The target was a PadR-type transcription regulator from Acidobacteriota, possibly just one domain of the full protein. Its site combined helical surfaces bearing two tyrosines, a loop carrying an aspartate, and strands rich in basic residues.

Target sequence: MSTVDNQRGALELLQGTLEVLILRSLQVAPNHAYGISQFLERQSEYEFLVDNGSLYPALQRLLQRRWITSQWKKSSNGRRAKYYRLTALGRTQLVAAKSRWLRFVEAMGRILAPQR

Starting minibinder, 65 residues: SKKEEIKKLLREALKALDKLEKYARKAMKKAIENGFDEKLAKEILSEIRPEIFGKADDIMEALEQ

In silico complex, binder last:
Amino acid sequence: MSTVDNQRGALELLQGTLEVLILRSLQVAPNHAYGISQFLERQSEYEFLVDNGSLYPALQRLLQRRWITSQWKKSSNGRRAKYYRLTALGRTQLVAAKSRWLRFVEAMGRILAPQR
Amino acid sequence: SKKEEIKKLLREALKALDKLEKYARKAMKKAIENGFDEKLAKEILSEIRPEIFGKADDIMEALEQ
């Protein structure tokens, strides 16, 4: 891949950050959209705030890729909620994405380090 | 068609729900900056958000039909 593709890869990683975090939330437990949002906000100590305008498009992309599935379930108050669950393919993709993220962080560390 | 017109309106309703959440967060942040109780402000936001996501779930389901 060319240098331009490397720049696109970095942009895709940044654009896909919410998707990786969603997969991580669902690795812990299946959940509905609000529950995923709460998990991410609490785990980030509210440094990362998730709104429905960002969350639902990301969920739809993950569904289209078959990295997650969904099922309607009734809640205790009789109201139904759409629950999402990580697929086997999604688990594989989460591992790969985490590896890429860690390499990106390491590379960032080298770039930002003081030079002699 | 009528179905596509209805779907377009439902997508606008989703945008309106997103705006409501953003404005609620902004209002609470501003209240905290002006000396309102941070704990109380977070409690109010925690009441609004579940309702917004609940309605968003319903709208998304309608759009998928």

All structures were computer-generated, and the effects on binding were predicted from them, not measured.

At the start, the binder's first helix lay against target Glu41 and Asp51 to Gly53, while its second ran past target Tyr34 and Tyr56 to Trp72 and Lys82. Each candidate was made from the template, meaning the best design up to that point.

I52T was a large predicted loss for binding. Binder Ile52 had only grazed target Asn52, yet with threonine the binder could not be placed reliably. So faint a contact did not explain the result, though a smaller, polar residue may have disturbed the binder's own packing.

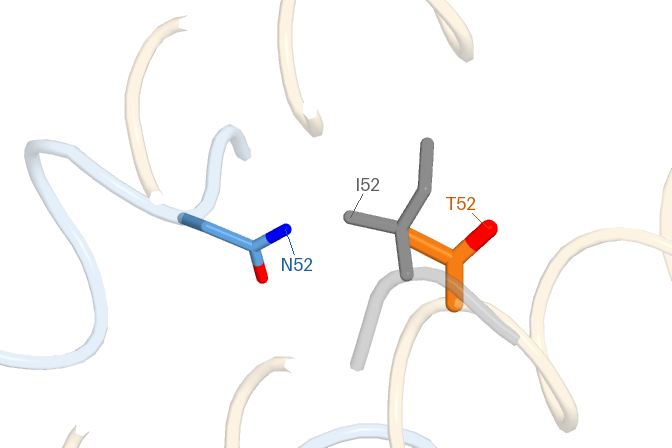
I52T is shown near target Asn52, with the old side chain in gray, the new one in orange and the target residue in blue. Throughout, dashed lines are the polar contacts of just the one model drawn; the discussion ignores those that don't recur across predictions.

Our model estimated that D18K sharply diminished binding. Binder Asp18 had rested on target Gly53 and hydrogen-bonded to its backbone, close to the like charge of target Asp51. Lysine might have relieved that repulsion, but the candidate had no dependable pose from which to read new contacts.

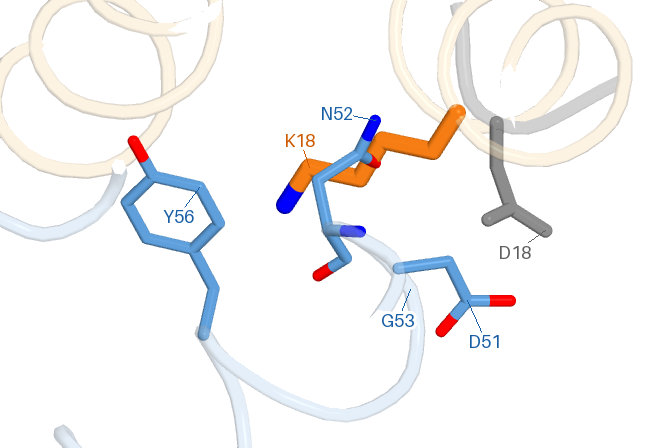
D18K is laid onto the earlier design's pose, beside target Asp51, Asn52, Gly53 and Tyr56.

For predicted binding, F53H/A56E was detrimental. Binder Phe53 had nestled among target Ala33, Tyr34, Ser37, Asn52 and Tyr56, with binder Ala56 also against that last ring. Both swaps made nonpolar contact points polar, a plausible cost, but the new placement was uncertain and neither could be blamed alone.

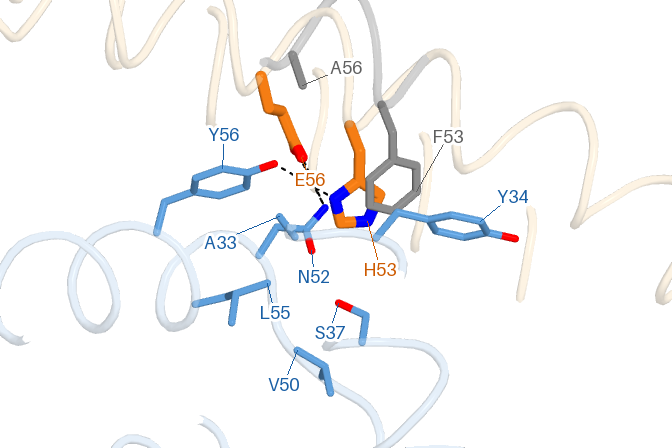
F53H/A56E is shown with target Ala33, Tyr34, Ser37, Asn52 and Tyr56.

P50V/D57F was a computed loss for binding. Binder Pro50 had leaned on target Tyr34, while binder Asp57 hydrogen-bonded to target Tyr56 and touched Trp72. Phenylalanine could not supply that side-chain bond, although two swaps and an unresolved binding mode left the cause open.

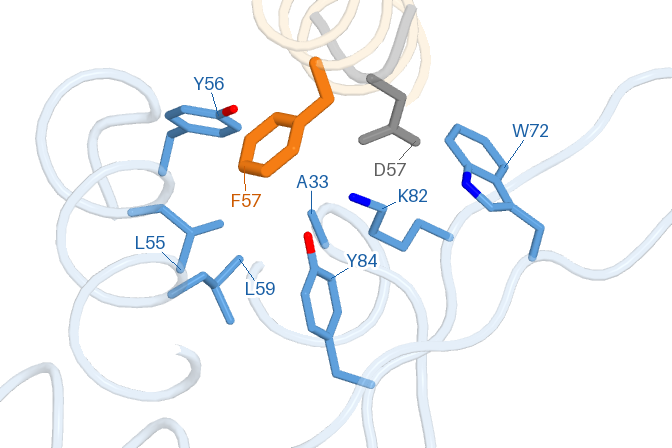
D57F is shown near target Tyr56, Trp72 and Lys82.

The model estimated that G54F greatly boosted binding, and this candidate became the template. Binder Gly54 had made no lasting target contact, whereas the new ring lay against target Arg79 and Ala81. Binder Asp57 also gained a hydrogen bond to the backbone of target Lys82. The swap probably helped by covering unused strand surface, and replacing glycine may have steadied the second helix.

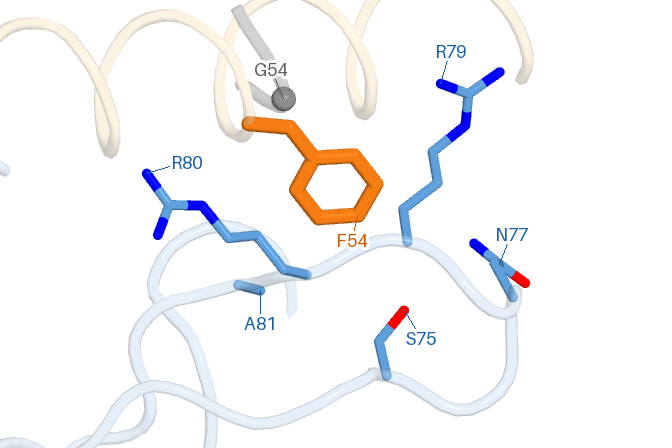
G54F is shown with target Ser75, Asn77, Arg79, Arg80 and Ala81.

For modelled binding, F53I was highly detrimental. The ring of binder Phe53 had spanned target residues from Ala33 and Tyr34 across to Asn52 and Tyr56, and isoleucine yielded no trustworthy pose. A shorter, branched side chain presumably could not fill that space, however hydrophobic it was.

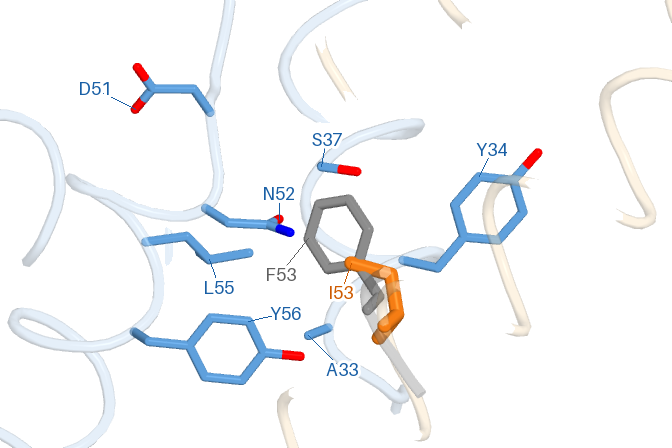
F53I is shown among target Ala33, Tyr34, Ser37, Asn52 and Tyr56.

A56G was a predicted loss for binding. Without its methyl group, binder position 56 scarcely reached target Tyr56. Binder Asp57 traded packing against that tyrosine for a backbone hydrogen bond to it, and binder Phe53 picked up target Leu55. Thinner cover over the tyrosine and a more flexible helix likely outweighed those additions.

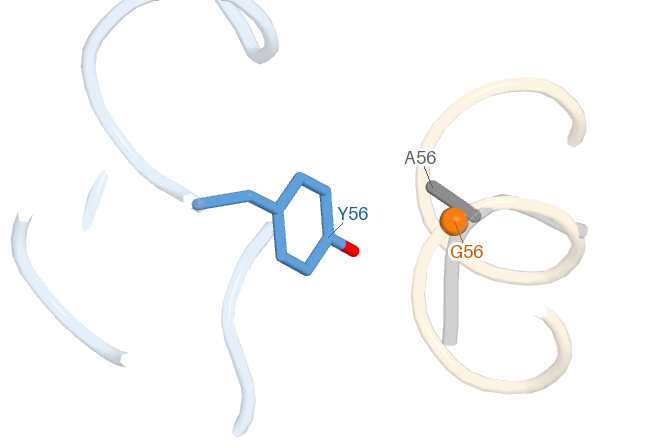
A56G is shown beside target Tyr56.

Our model estimated that K22T/F53W greatly diminished binding. Binder Thr22 lacked the lysine's salt bridge to target Asp51. Binder Trp53 kept the phenylalanine's partners and added target Asp51 and Leu55, but binder Asp18 let go of target Gly53, and binder Glu21 stopped packing against target Asp51. The bulkier ring may have displaced the first helix, though its effect could not be separated from the lost salt bridge.

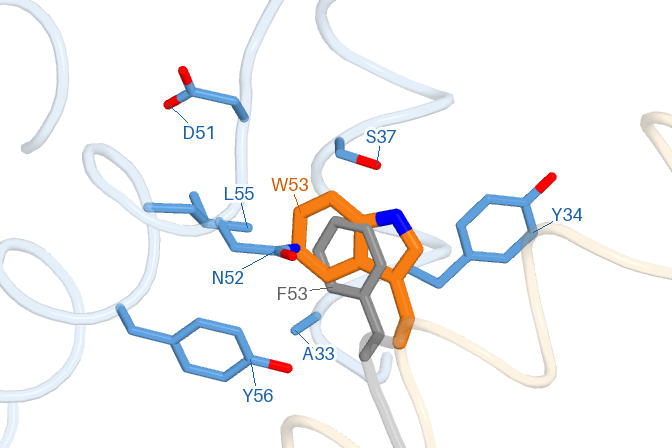
F53W is shown among target Tyr34, Asp51, Asn52, Leu55 and Tyr56.

For predicted binding, K55A was beneficial, and it joined G54F in the template. Neither lysine nor alanine at binder position 55 held a target contact. Elsewhere, binder Arg25 settled against target Asp51, and binder Asp18 lost its hydrogen bond to target Gly53. The gain was probably indirect, perhaps reflecting alanine's preference for helices.

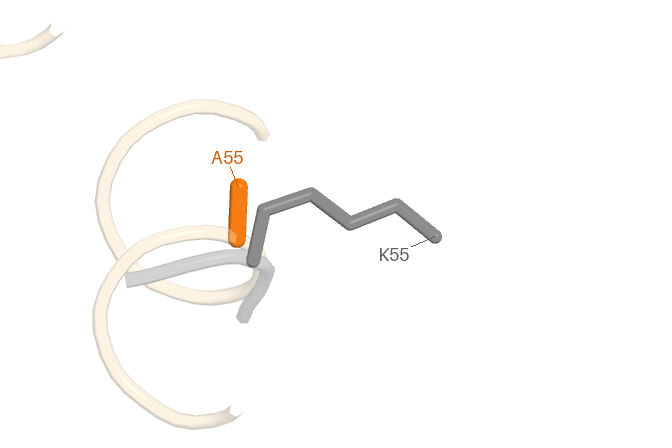
K55A is shown with no target residue close enough to draw.

R49K was a computed loss for binding. Lysine at binder position 49 retained the contact with target Tyr34 and the salt bridge to Glu41, but lost arginine's hydrogen bonds to target Ser37 and the Val50 backbone. Binder Arg25 also parted from target Asp51. Charge alone seemed insufficient where arginine's forked tip could engage several partners.

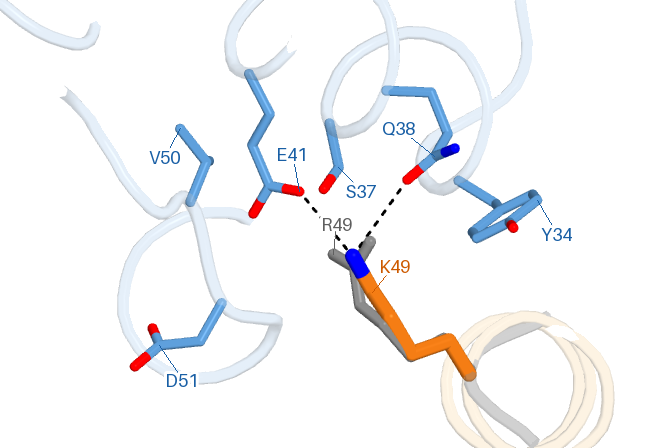
R49K is shown with target Tyr34, Ser37, Glu41 and Val50.

The model estimated that D18K, on this template, left binding about the same, and it was not kept. Binder Lys18 still touched target Gly53 and removed the like-charge pairing with target Asp51, to no net benefit. Its earlier cost therefore appeared to depend on the surrounding design.

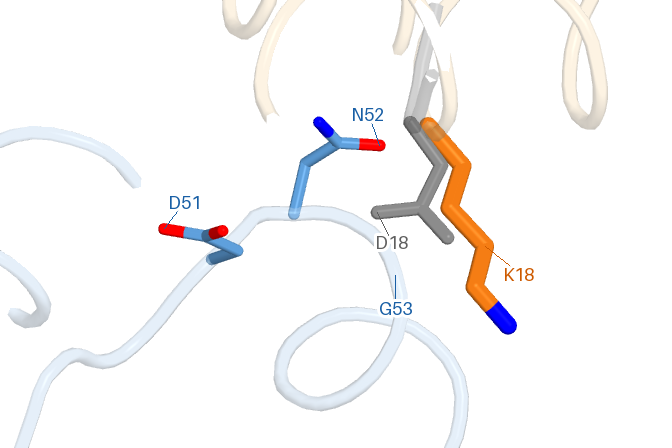
D18K is shown near target Asp51, Asn52 and Gly53.

For modelled binding, F53M was strongly detrimental. Binder Met53 kept most of the ring's partners but missed target Ser37, while binder Asp18 and Glu21 lost their packing against target Gly53 and Asp51, respectively. New contacts with target His32 and Gln60 elsewhere did not compensate. A flexible chain apparently seated the binder less well than a flat ring.

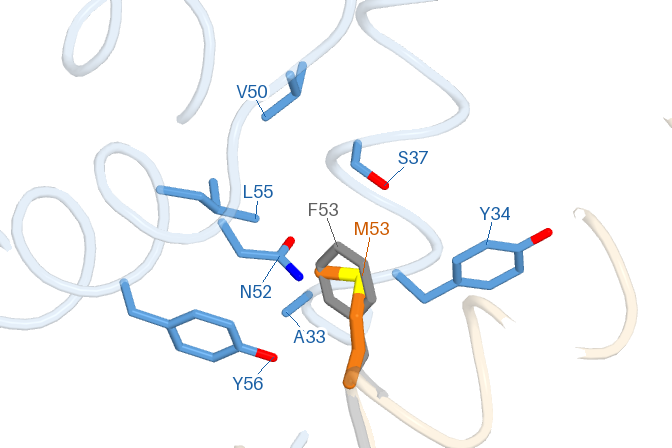
F53M is shown among target Ala33, Tyr34, Ser37, Asn52 and Tyr56.

E21L was a large predicted loss for binding. Binder Glu21 had hydrogen-bonded to both the backbone and the side chain of target Asn52, whereas leucine merely brushed that residue and Asp51. Binder Arg49 also lost its bond to the backbone of target Val50. The glutamate's hydrogen bonds seemed worth more than any repulsion from the neighboring target aspartate.

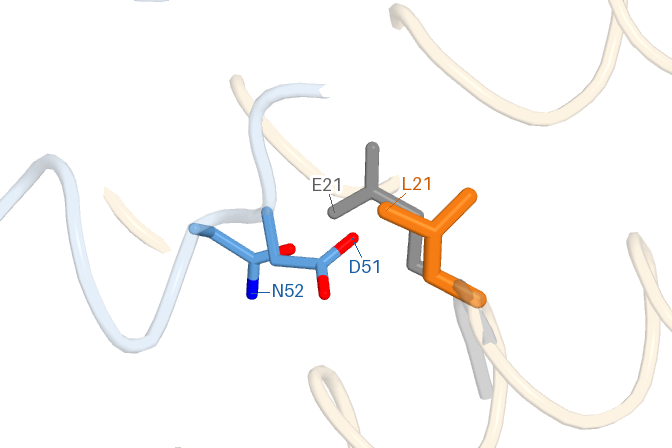
E21L is shown beside target Asp51 and Asn52.

Our model estimated that R25K diminished binding. Binder Arg25 had formed salt bridges with target Glu41 and Asp51 while lying against Leu49, and lysine hardly reached any of them. Binder Arg49 gained a hydrogen bond to target Gln38, but bridging the two acids probably required arginine's length and broad tip.

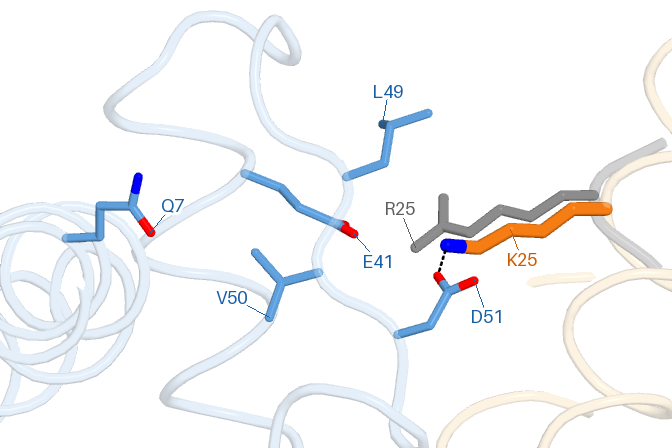
R25K is shown with target Glu41, Leu49 and Asp51.

For predicted binding, P50K/M60R was beneficial, and both swaps entered the template. Binder Lys50 kept proline's contact with target Tyr34, and binder Arg60 lay on target Tyr56, whereas methionine had touched Gln60. Binder Ser46 gained hydrogen bonds to target Tyr34 and Gln38, although binder Arg49 left that tyrosine and binder Glu61 lost a salt bridge to target Lys82. The second helix may have seated better, but neither swap was tested alone.

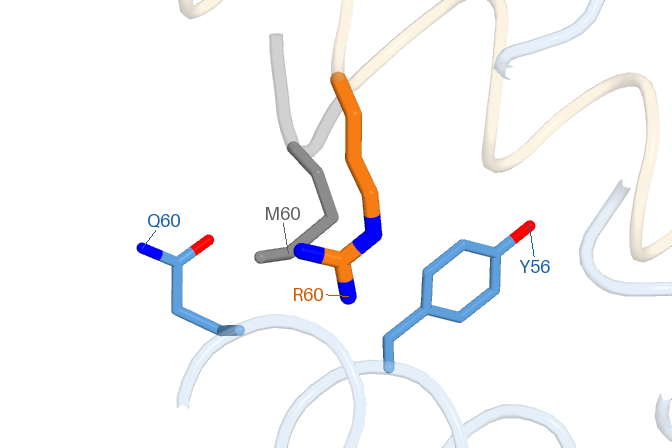
M60R is shown with target Tyr56 and Gln60.

D18K, on the updated template, was roughly binding-neutral in the prediction and was not adopted. Binder Lys18 stayed against target Gly53 without the aspartate's hydrogen bond. The backbone of binder Leu17 gained a bond to target Asn52, while binder Asp57 lost its bond to target Lys82, changes that may have balanced out.

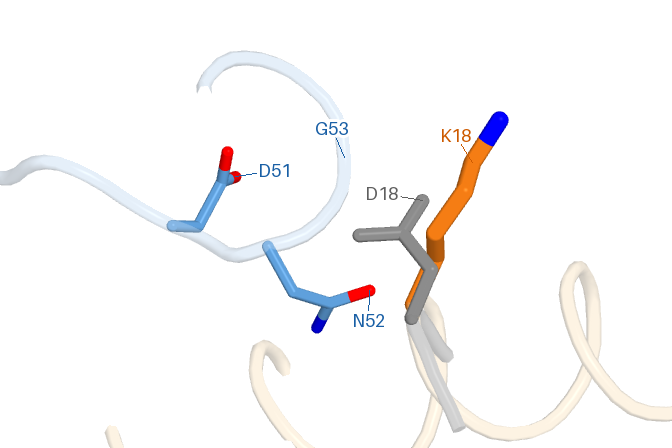
D18K is shown alongside target Asp51, Asn52 and Gly53.

The model estimated that R11Y did not appreciably change binding, so the template stood. Neither side chain at binder position 11 engaged the target consistently, which likely explained the indifference. Shifts elsewhere, including a salt bridge from binder Lys22 to target Asp51, brought no net gain.

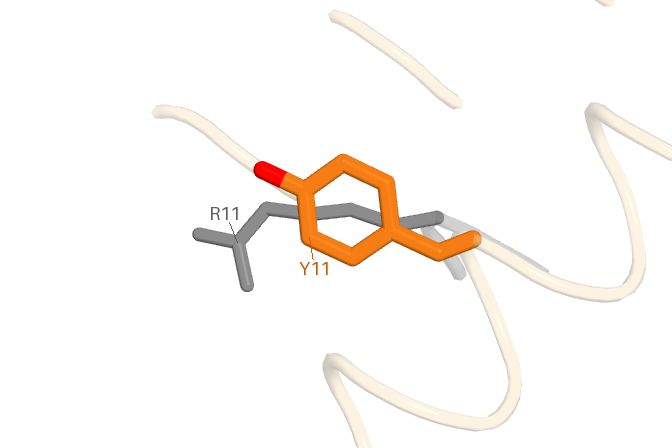
R11Y is shown with no target residue near enough to draw.

The best design carried P50K/G54F/K55A/M60R and was predicted to bind far better than the start, with a confidently modelled interface.

Final sequence: SKKEEIKKLLREALKALDKLEKYARKAMKKAIENGFDEKLAKEILSEIRKEIFFAADDIREALEQ

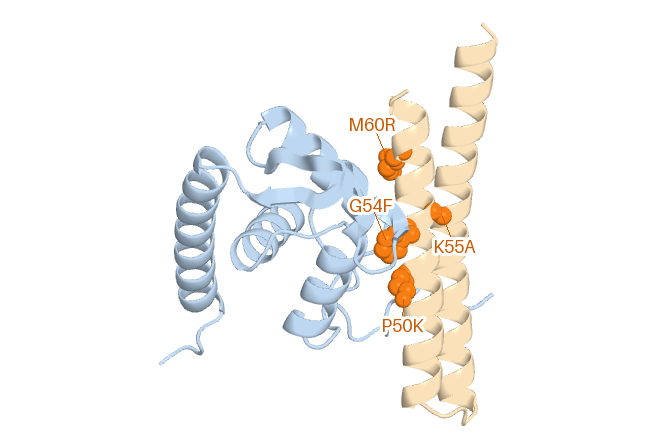
The whole final complex is shown with the target in pale blue, the binder in pale orange and the side chains changed from the start as orange spheres.

The predictions favored two adjacent phenylalanines on the binder's second helix: Phe53 among target Tyr34, Asn52 and Tyr56, and Phe54 over target His32, Ser75, Arg79 and Ala81. Around them, they favored binder Ala56 against target Tyr56, binder Glu21 hydrogen-bonding to target Asn52, and binder Arg25 and Arg49 at target Glu41 and the nearby loop. Alanine suited binder position 55, while Lys50 and Arg60 were supported only as a pair. Binder Glu51, Asp58, Glu61 and Glu64 complemented target Arg79, Arg80 and Lys82, although no candidate tested those acids.

The binder swaps that the predictions disfavored were aliphatic replacements for Phe53, lysine for Arg25 or Arg49, leucine at 21, glycine at 56 and threonine at 52. Histidine and tryptophan at 53 also fared poorly, though each came with a second swap. Lysine at 18 was tolerated only in the improved templates and never brought a predicted gain.